# A Three-Helix Interface on a Cytidyltransferase-like Domain

## The starting design and how it sits

The target is a bacterial cytidyltransferase-like domain-containing protein, and the binder is a 79-residue helical minibinder. Every structure and every binding outcome described here is computed by a structure prediction model; none is measured.

Target sequence: MVKVMVFGAFDGLHEGHKEMFKEAKTYGQYLVAFVTQDHIIQHLKGHLPKLDLGERMAALQDEDAVDEVLVGDIVLETWEVVKKYRPDVIACGYDQADLKKSLEKNLAKIGYKPRIVTLKAFEPDKYHSSLLNN

Starting binder sequence: SKEERRALLDRFIEELERERPDTEEAALEVLRRVARELGLPPSDARMLADLIEYHFEHVPGGYPALLAMFERVRRAFRR

Predicted complex (target, then binder):
Amino acid sequence: MVKVMVFGAFDGLHEGHKEMFKEAKTYGQYLVAFVTQDHIIQHLKGHLPKLDLGERMAALQDEDAVDEVLVGDIVLETWEVVKKYRPDVIACGYDQADLKKSLEKNLAKIGYKPRIVTLKAFEPDKYHSSLLNN
Amino acid sequence: SKEERRALLDRFIEELERERPDTEEAALEVLRRVARELGLPPSDARMLADLIEYHFEHVPGGYPALLAMFERVRRAFRR
């Protein structure tokens, strides 16, 4: 069973997220969503999410495409959830280039070599969404 | 299945109201017991277990806040 991990705040699910999940599932049968904790979102975006962690995780768990939902790391750039969970594929959105670079720079710390792929870009004007900043 | 995960959450909230656990370990034991009673594997309870751990590490307010968090989770499942 090939496990695929995606990342995000997921602060209000929309069609862009669903397209991301659909594309991620082309890489493996089991999709796991890593959900950014509230304080990390505040640090990165300057404000708390509209939905708290539990609300965001529950909405994801209700999505047919998402098989498992994990609480993201407490400290930015530690990659502890990736080290512990060991997904086979890490699928980064096109707008997550900084996340991808950080992951690639930290592969020695992570301790194994997941396949890292970039998903197709969304057109920002098509989905006026804060997910594009994740 | 989503129906099984929903039943787990509903039963878990009922037991939280009855037992009022005040430690992470006590809340996790309630969750494990409810999952066993429903015949569900630990993997079906993973999200709820992670939220319990998150609550006791980061969320002030004790048992009332724990219950309120899971009531919000239940509402989110019904959307």
């Amino acid at each position: 069973m090939v496990k695929v991990m995606v990342f995000g705040a997921f602060d209000g699910l929309h069609e862009g997220h669903k397209e991301m999940f659909k594309e991620a599932k082309t890489y493996g049968q089991y999709l796991v969503a890593f959900v950014t904790q509230d304080h990390i979102i505040q640090h990165l975006k300057g404000h708390l999410p509209k939905l708290d962690l539990g609300e965001r995780m529950a909405a994801l768990q209700d999505e047919d495409a998402v098989d498992e939902v994990l609480v993201g790391d407490i400290v930015l750039e530690t990659w502890e959830v990736v080290k512990k969970y060991r997904p086979d594929v890490i699928a980064c959105g096109y707008d997550q280039a900084d996340l991808k670079k950080s992951l690639e720079k930290n592969l020695a710390k992570i301790g194994y070599k997941p396949r890292i792929v970039t998903l197709k870009a969304f057109e920002p004007d098509k989905y006026h969404s804060s997910l594009l900043n994740n | 299945s989503k129906e099984e995960r929903r039943a787990l959450l509903d039963r878990f909230i009922e037991e939280l109201e009855r037992e009022r656990p005040d430690t992470e370990e006590a809340a996790l034991e309630v969750l494990r017991r409810v999952a066993r009673e429903l015949g569900l594997p630990p993997s079906d309870a993973r999200m709820l277990a992670d939220l319990i751990e998150y609550h006791f590490e980061h969320v002030p307010g004790g048992y009332p806040a724990l219950l309120a968090m899971f009531e919000r989770v239940r509402r989110a499942f019904r959307r």

In the starting model, three binder helices cover a target surface built from the 53–62 helical region and the neighbouring 66–71 stretch. Binder helix 3 runs through the centre. Its M47 and L51 meet target M57, with L51 also against L53 and G54, while R46 pairs with the acidic E68 and D50 sits on V71. Further along, Y54 contacts Q37 and L53, and H58 touches I74. Binder helix 1 adds K2 on D62 and R5 on Q61. Binder helix 4 adds R72, which forms a salt bridge with D52, along with V73 on G54 and F77 on A58 and Q61.

## The rim and centre of the starting interface

The first step is R5Q/F77T in the binder: it is predicted to weaken binding to the target. In the starting design, R5 lies on target Q61 and F77 covers A58 and Q61. The variant's interface is not modelled reliably enough to read new contacts. A likely factor is the loss of aromatic surface at 77 and of positive charge at 5, though the pair cannot be separated. The starting design remains the current lead.

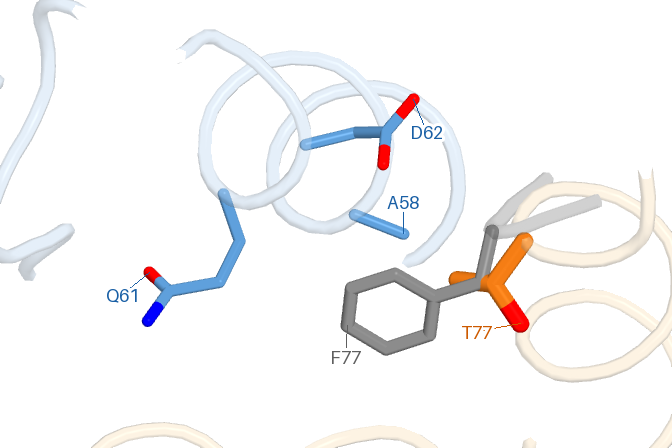
F77T, laid onto the earlier design's pose, with the old side chain in gray, the new one in orange and target residues A58, Q61 and D62 in blue. Only one of the repeated predictions is pictured each time, with dashes for its possible hydrogen bonds; a bond that most other predictions lack is treated as absent in the text.

The next step is R46E/M47E, computed to be an affinity-reducing change. R46 forms a salt bridge with target E68, and M47 rests on M57 and Q61. Contacts in the variant cannot be assigned with confidence. The probable problem is charge: one glutamate faces an acidic target residue, and the other replaces a nonpolar side chain beside M57. The lead is unchanged.

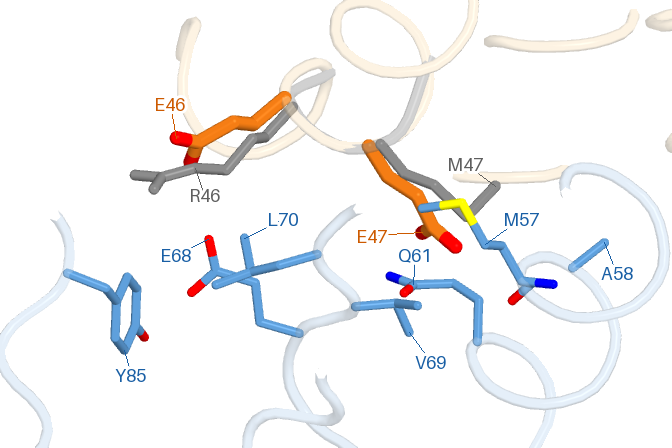
R46E and M47E, laid onto the earlier design's pose, near target residues M57, Q61 and E68.

With R46F/D50W, the predicted grip on the target loosens. R46 pairs with E68 in the lead, and D50 sits against target V71. The model gives no dependable placement for either aromatic replacement. Phenylalanine cannot keep the charge pairing with E68, and tryptophan is far bulkier than aspartate, so either change may contribute. Neither is carried forward.

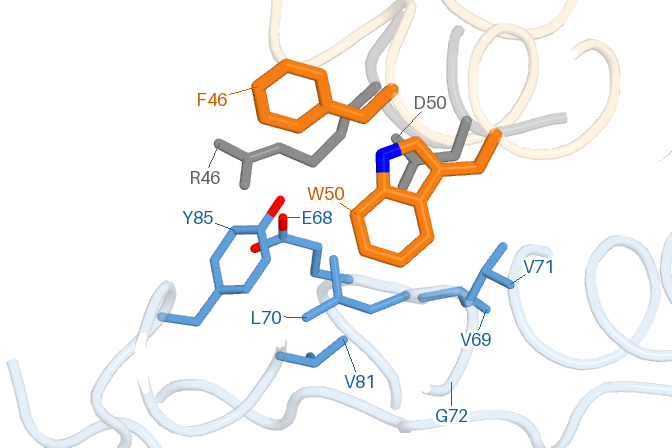
R46F and D50W near target residues E68, L70 and V71.

With R5N/A76D, predicted binding goes down. R5 contacts target Q61, while A76, on helix 4, only grazes E55 and A58. The variant's contacts are again uncertain. An aspartate at 76 would bring negative charge towards the acidic E55, a plausible cost, but the loss of R5 may matter as well. The starting design stays in the lead.

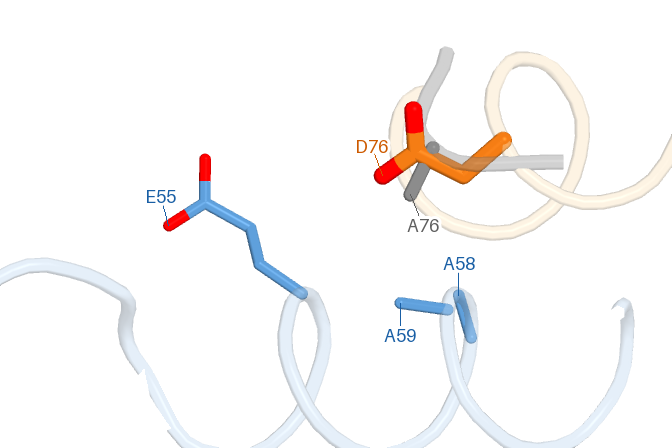
A76D near target residues E55, A58 and A59.

## The start and middle of helix 3

S43K/D44L in the binder is predicted to strengthen binding to the target. In the starting design neither S43 nor D44 has a steady target contact. K43 now reaches the target's backbone at L60, Q61, E63 and V66 through its side chain, hydrogen bonds to Q61 through its own backbone, and lies against Q61 and D67. L44 makes only slight contact with Q61, and A76 now rests on E55. The long, polar reach of lysine probably accounts for much of the gain, although the two substitutions are not tested apart. Both enter the current lead.

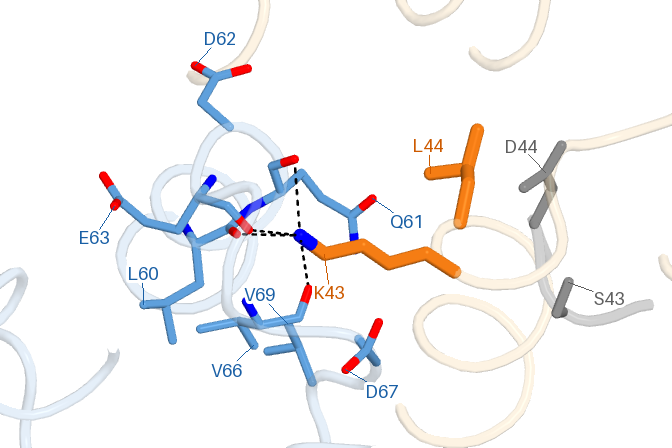
S43K and D44L, with the old binder laid onto the new pose, near target residues L60, Q61, E63, V66 and D67.

M47V is modelled as a strongly affinity-reducing change. In the current lead, M47 touches target M57, A58, Q61 and V69, more than it did at the start. The variant yields no trustworthy set of contacts. Valine is shorter and branched, so it probably cannot fill the space that methionine covers. This is a single substitution, so the large predicted loss belongs to position 47. M47 stays.

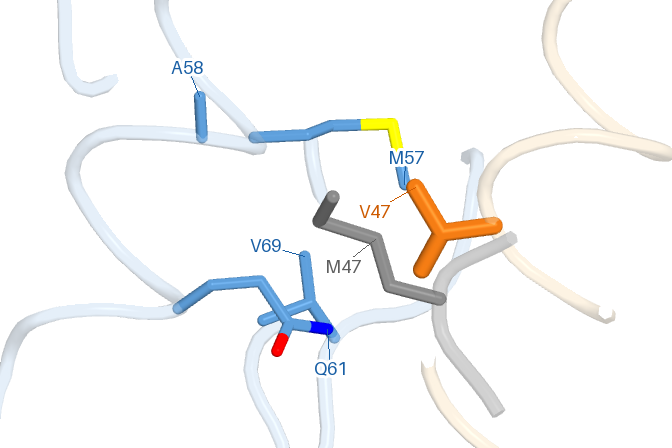
M47V near target residues M57, A58, Q61 and V69.

The predicted grip of the M47L/F77I variant loosens greatly. M47 again begins on M57, A58, Q61 and V69, and F77 on A58 and Q61. The replacements have no clearly resolved contacts. Both are nonpolar, so greasiness alone does not seem to be enough; the shape and reach of the original side chains may matter. How the loss divides between the two positions is unknown, and the lead does not change.

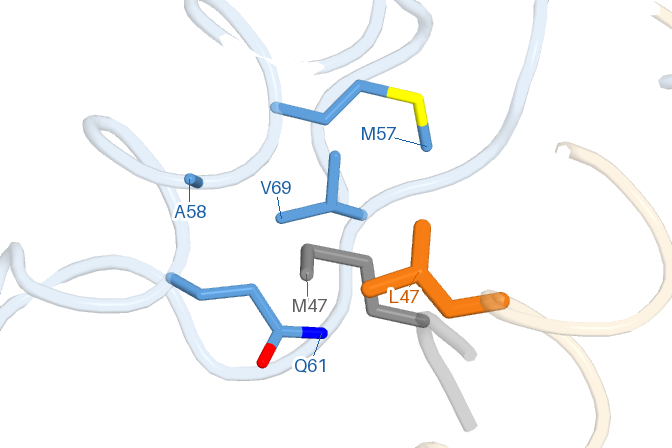
M47L near target residues M57, A58, Q61 and V69.

For L44A/R79Q, predicted binding goes down. L44 has its slight contact with Q61, and R79, at the binder's C-terminal end, forms a salt bridge with target E55. A44 and Q79 hold no steady contact. The binder also shifts: K43 loses its bonds to L60's backbone and to Q61, and R5 trades a salt bridge with D62 for a hydrogen bond to Q61. Losing the charge at 79 is a reasonable partial explanation. Neither substitution is kept.

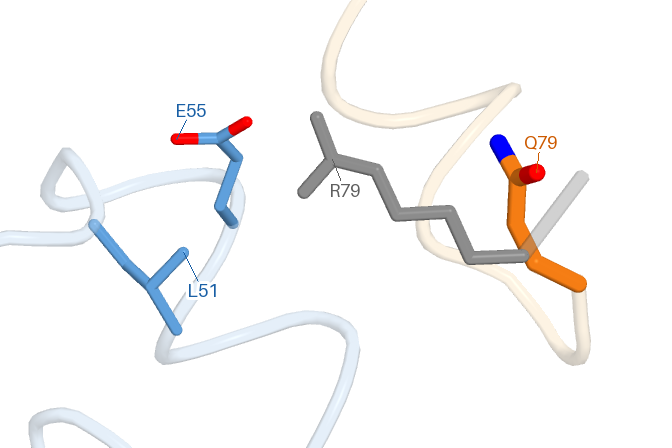
R79Q near target residues L51 and E55.

## Helix 4 and its neighbour D50

A76M in the binder is predicted to strengthen binding to the target by a large margin. A76 touches only E55 in the current lead, whereas M76 covers both E55 and A58, and L51 regains a contact with G54. The longer nonpolar side chain probably buries more surface here. Because the substitution stands alone, the predicted gain can be assigned to it. M76 joins the current lead.

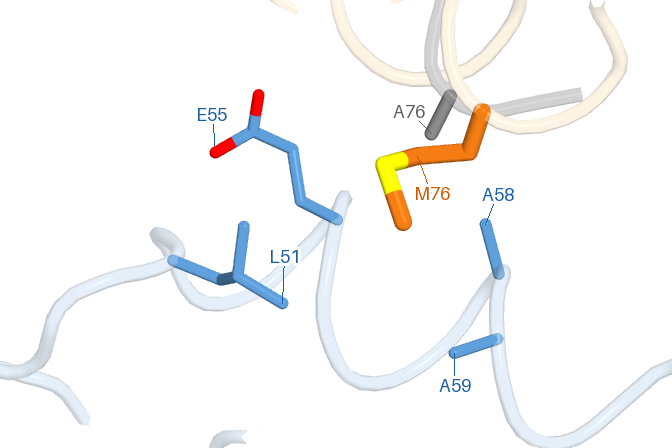
A76M near target residues E55, A58 and A59.

D50M/R72N is computed to be a strongly affinity-reducing change. D50 rests on target L70 and V71 and hydrogen bonds to V71's backbone; R72 forms a salt bridge with D52 and lies on E55. M50 keeps the contacts with L70 and V71 but cannot make the hydrogen bond. N72 still hydrogen bonds to D52 and touches E55, but has no charge. Both polar losses are plausible causes, and the step does not rank them. The lead stands.

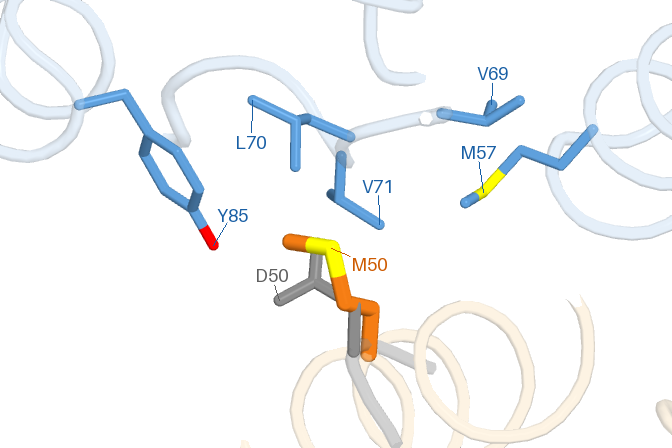
D50M near target residues L70 and V71.

With V30I/R72K, the predicted grip on the target tightens. Residue 30, on helix 2, has no steady target contact before or after. K72 reproduces what R72 does, with a salt bridge to D52 and contact with E55. The listed contacts therefore do not explain the improvement, nor do they show which substitution provides it. Both are carried into the current lead.

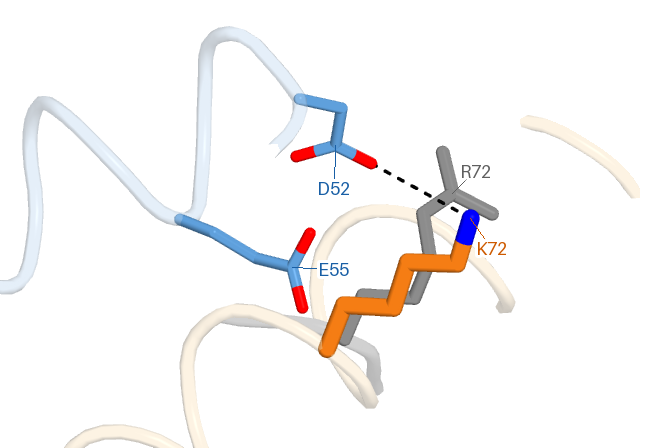
R72K near target residues D52 and E55.

With K72V/F77S, predicted binding goes down sharply. K72 holds its salt bridge with D52 and F77 covers A58 and Q61, while the variant's own contacts are unclear. Valine has no charge to offer D52, and serine is small and polar where an aromatic ring had been. Either could be responsible. K72 and F77 remain.

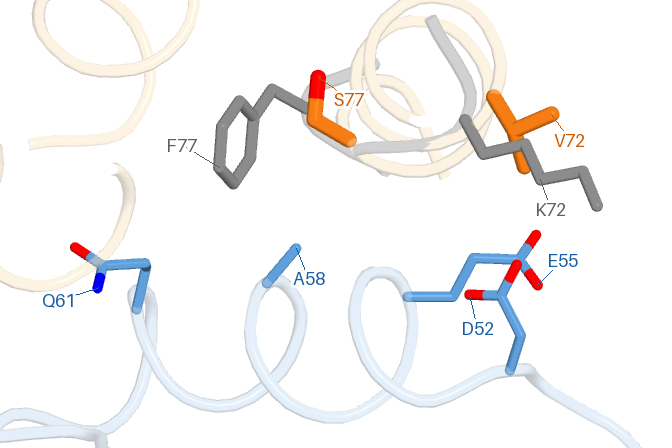
K72V and F77S, laid onto the earlier design's pose, near target residues D52, E55, A58 and Q61.

## Helix 1, the far end of helix 3, and the shared core

R5G in the binder is predicted to weaken binding to the target greatly. R5 now lies on Q61 and forms a salt bridge with D62; G5 has no steady contact, and R46 loses a hydrogen bond to target Y30. Glycine has no side chain to supply either charge or reach, which probably explains much of the drop. It may also loosen the helix. The lead keeps R5.

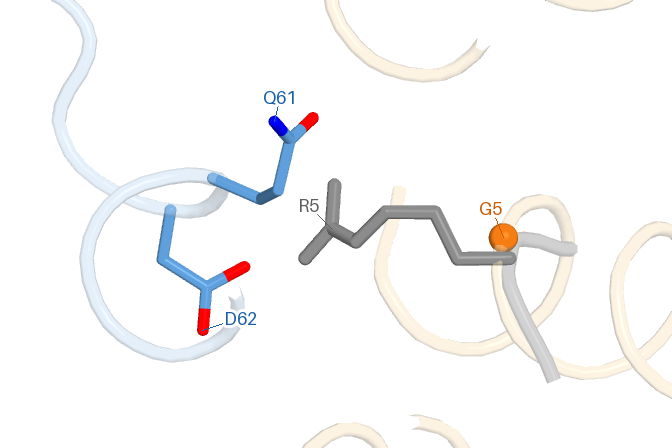
R5G near target residues Q61 and D62.

H58K is modelled as an affinity-neutral change. H58 rests on target I74; K58 keeps that contact and adds H39, while the neighbouring E57 also meets I74. These extra contacts bring no predicted benefit, perhaps because they lie at the edge of the interface. H58 remains in the lead.

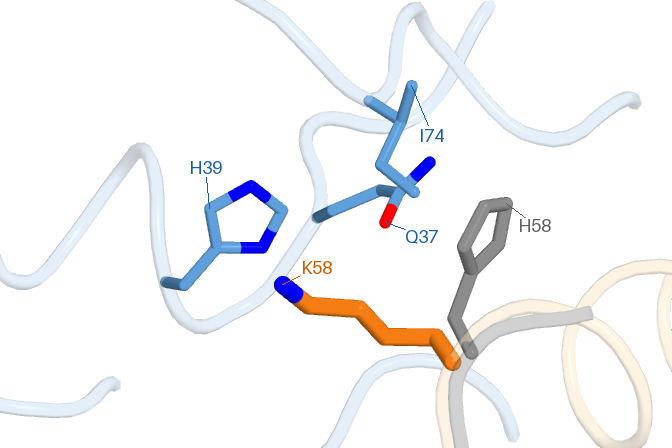
H58K near target residues Q37, H39 and I74.

The predicted grip of the M47F variant loosens greatly. M47 spans M57, A58, Q61 and V69, but F47 keeps only M57 and A58. K2 and R5 lose contacts with D62 and Q61 respectively, despite new hydrogen bonds from K43 to D67's backbone and from H58 to Q37. A rigid aromatic ring probably fits this space less well than flexible methionine. M47 is retained.

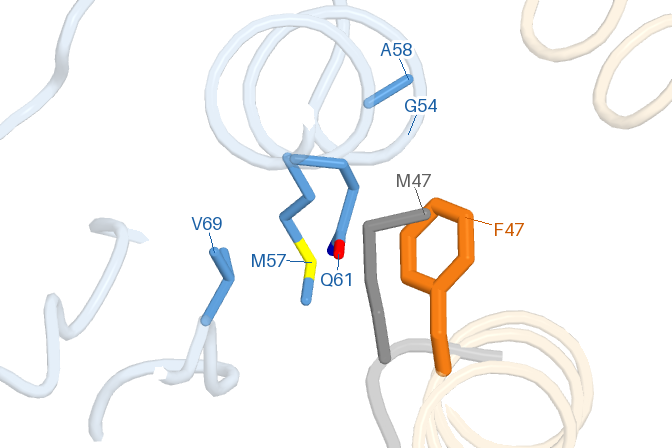
M47F near target residues M57, A58, Q61 and V69.

With K72R/F77L, predicted binding goes down by a large margin. K72 pairs with D52, and R72 pairs with both D52 and E55. F77 covers A58 and Q61, whereas L77 only skims A58 and D62. K2 loses its salt bridge with D62, and R5 and L44 lose contact with Q61. The added charge pairing does not compensate. Loss of the aromatic ring is a likely contributor, but the pair leaves its share open. The lead is unchanged.

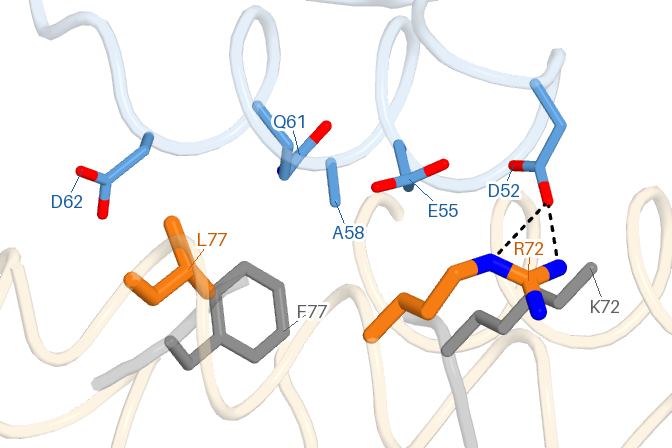
K72R and F77L near target residues D52, E55, A58, Q61 and D62.

## The final design and what this target wants

The best design overall is the starting binder with V30I, S43K, D44L, R72K and A76M. It is predicted to bind far better than the start, with a confidently modelled interface.

Final binder sequence: SKEERRALLDRFIEELERERPDTEEAALEILRRVARELGLPPKLARMLADLIEYHFEHVPGGYPALLAMFEKVRRMFRR

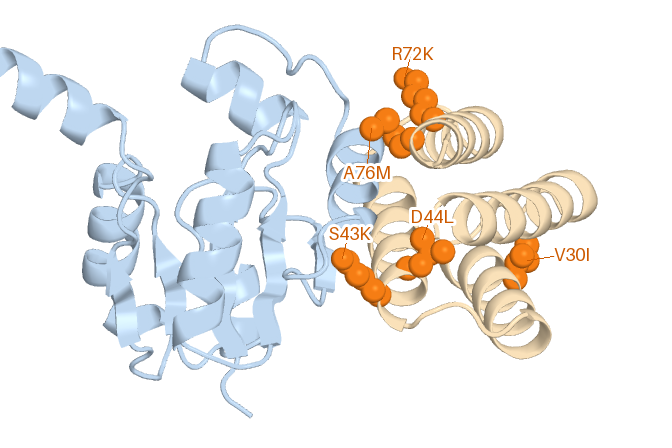
The whole final complex, with the target in pale blue, the binder in pale orange and the side chains that differ from the start as orange spheres.

The predictions favor a nonpolar centre ringed by charges that oppose the target's own. At position 47, methionine against M57, A58, Q61 and V69 is the clearest requirement: valine and phenylalanine each fail alone, and leucine and glutamate fail in pairs. At 76, a long nonpolar side chain over E55 and A58 is favored, and aspartate is best avoided. An aromatic residue at 77 looks valuable, since threonine, isoleucine, serine and leucine all appear in losing steps, though never alone.

Around this centre, the target's acidic residues favor basic partners. R5 near D62 is supported by the single change to glycine. R46 opposite E68 and a positive charge at 72 opposite D52 are supported only by paired substitutions, and the preference for lysine over arginine at 72 remains uncertain. K43 suits the exposed backbone around L60 to V66, while D50 appears useful for its hydrogen bond to V71's backbone. Position 58 tolerates either histidine or lysine. What to avoid, on these predictions, is negative charge facing E55 or E68, and short or poorly fitting side chains in the centre.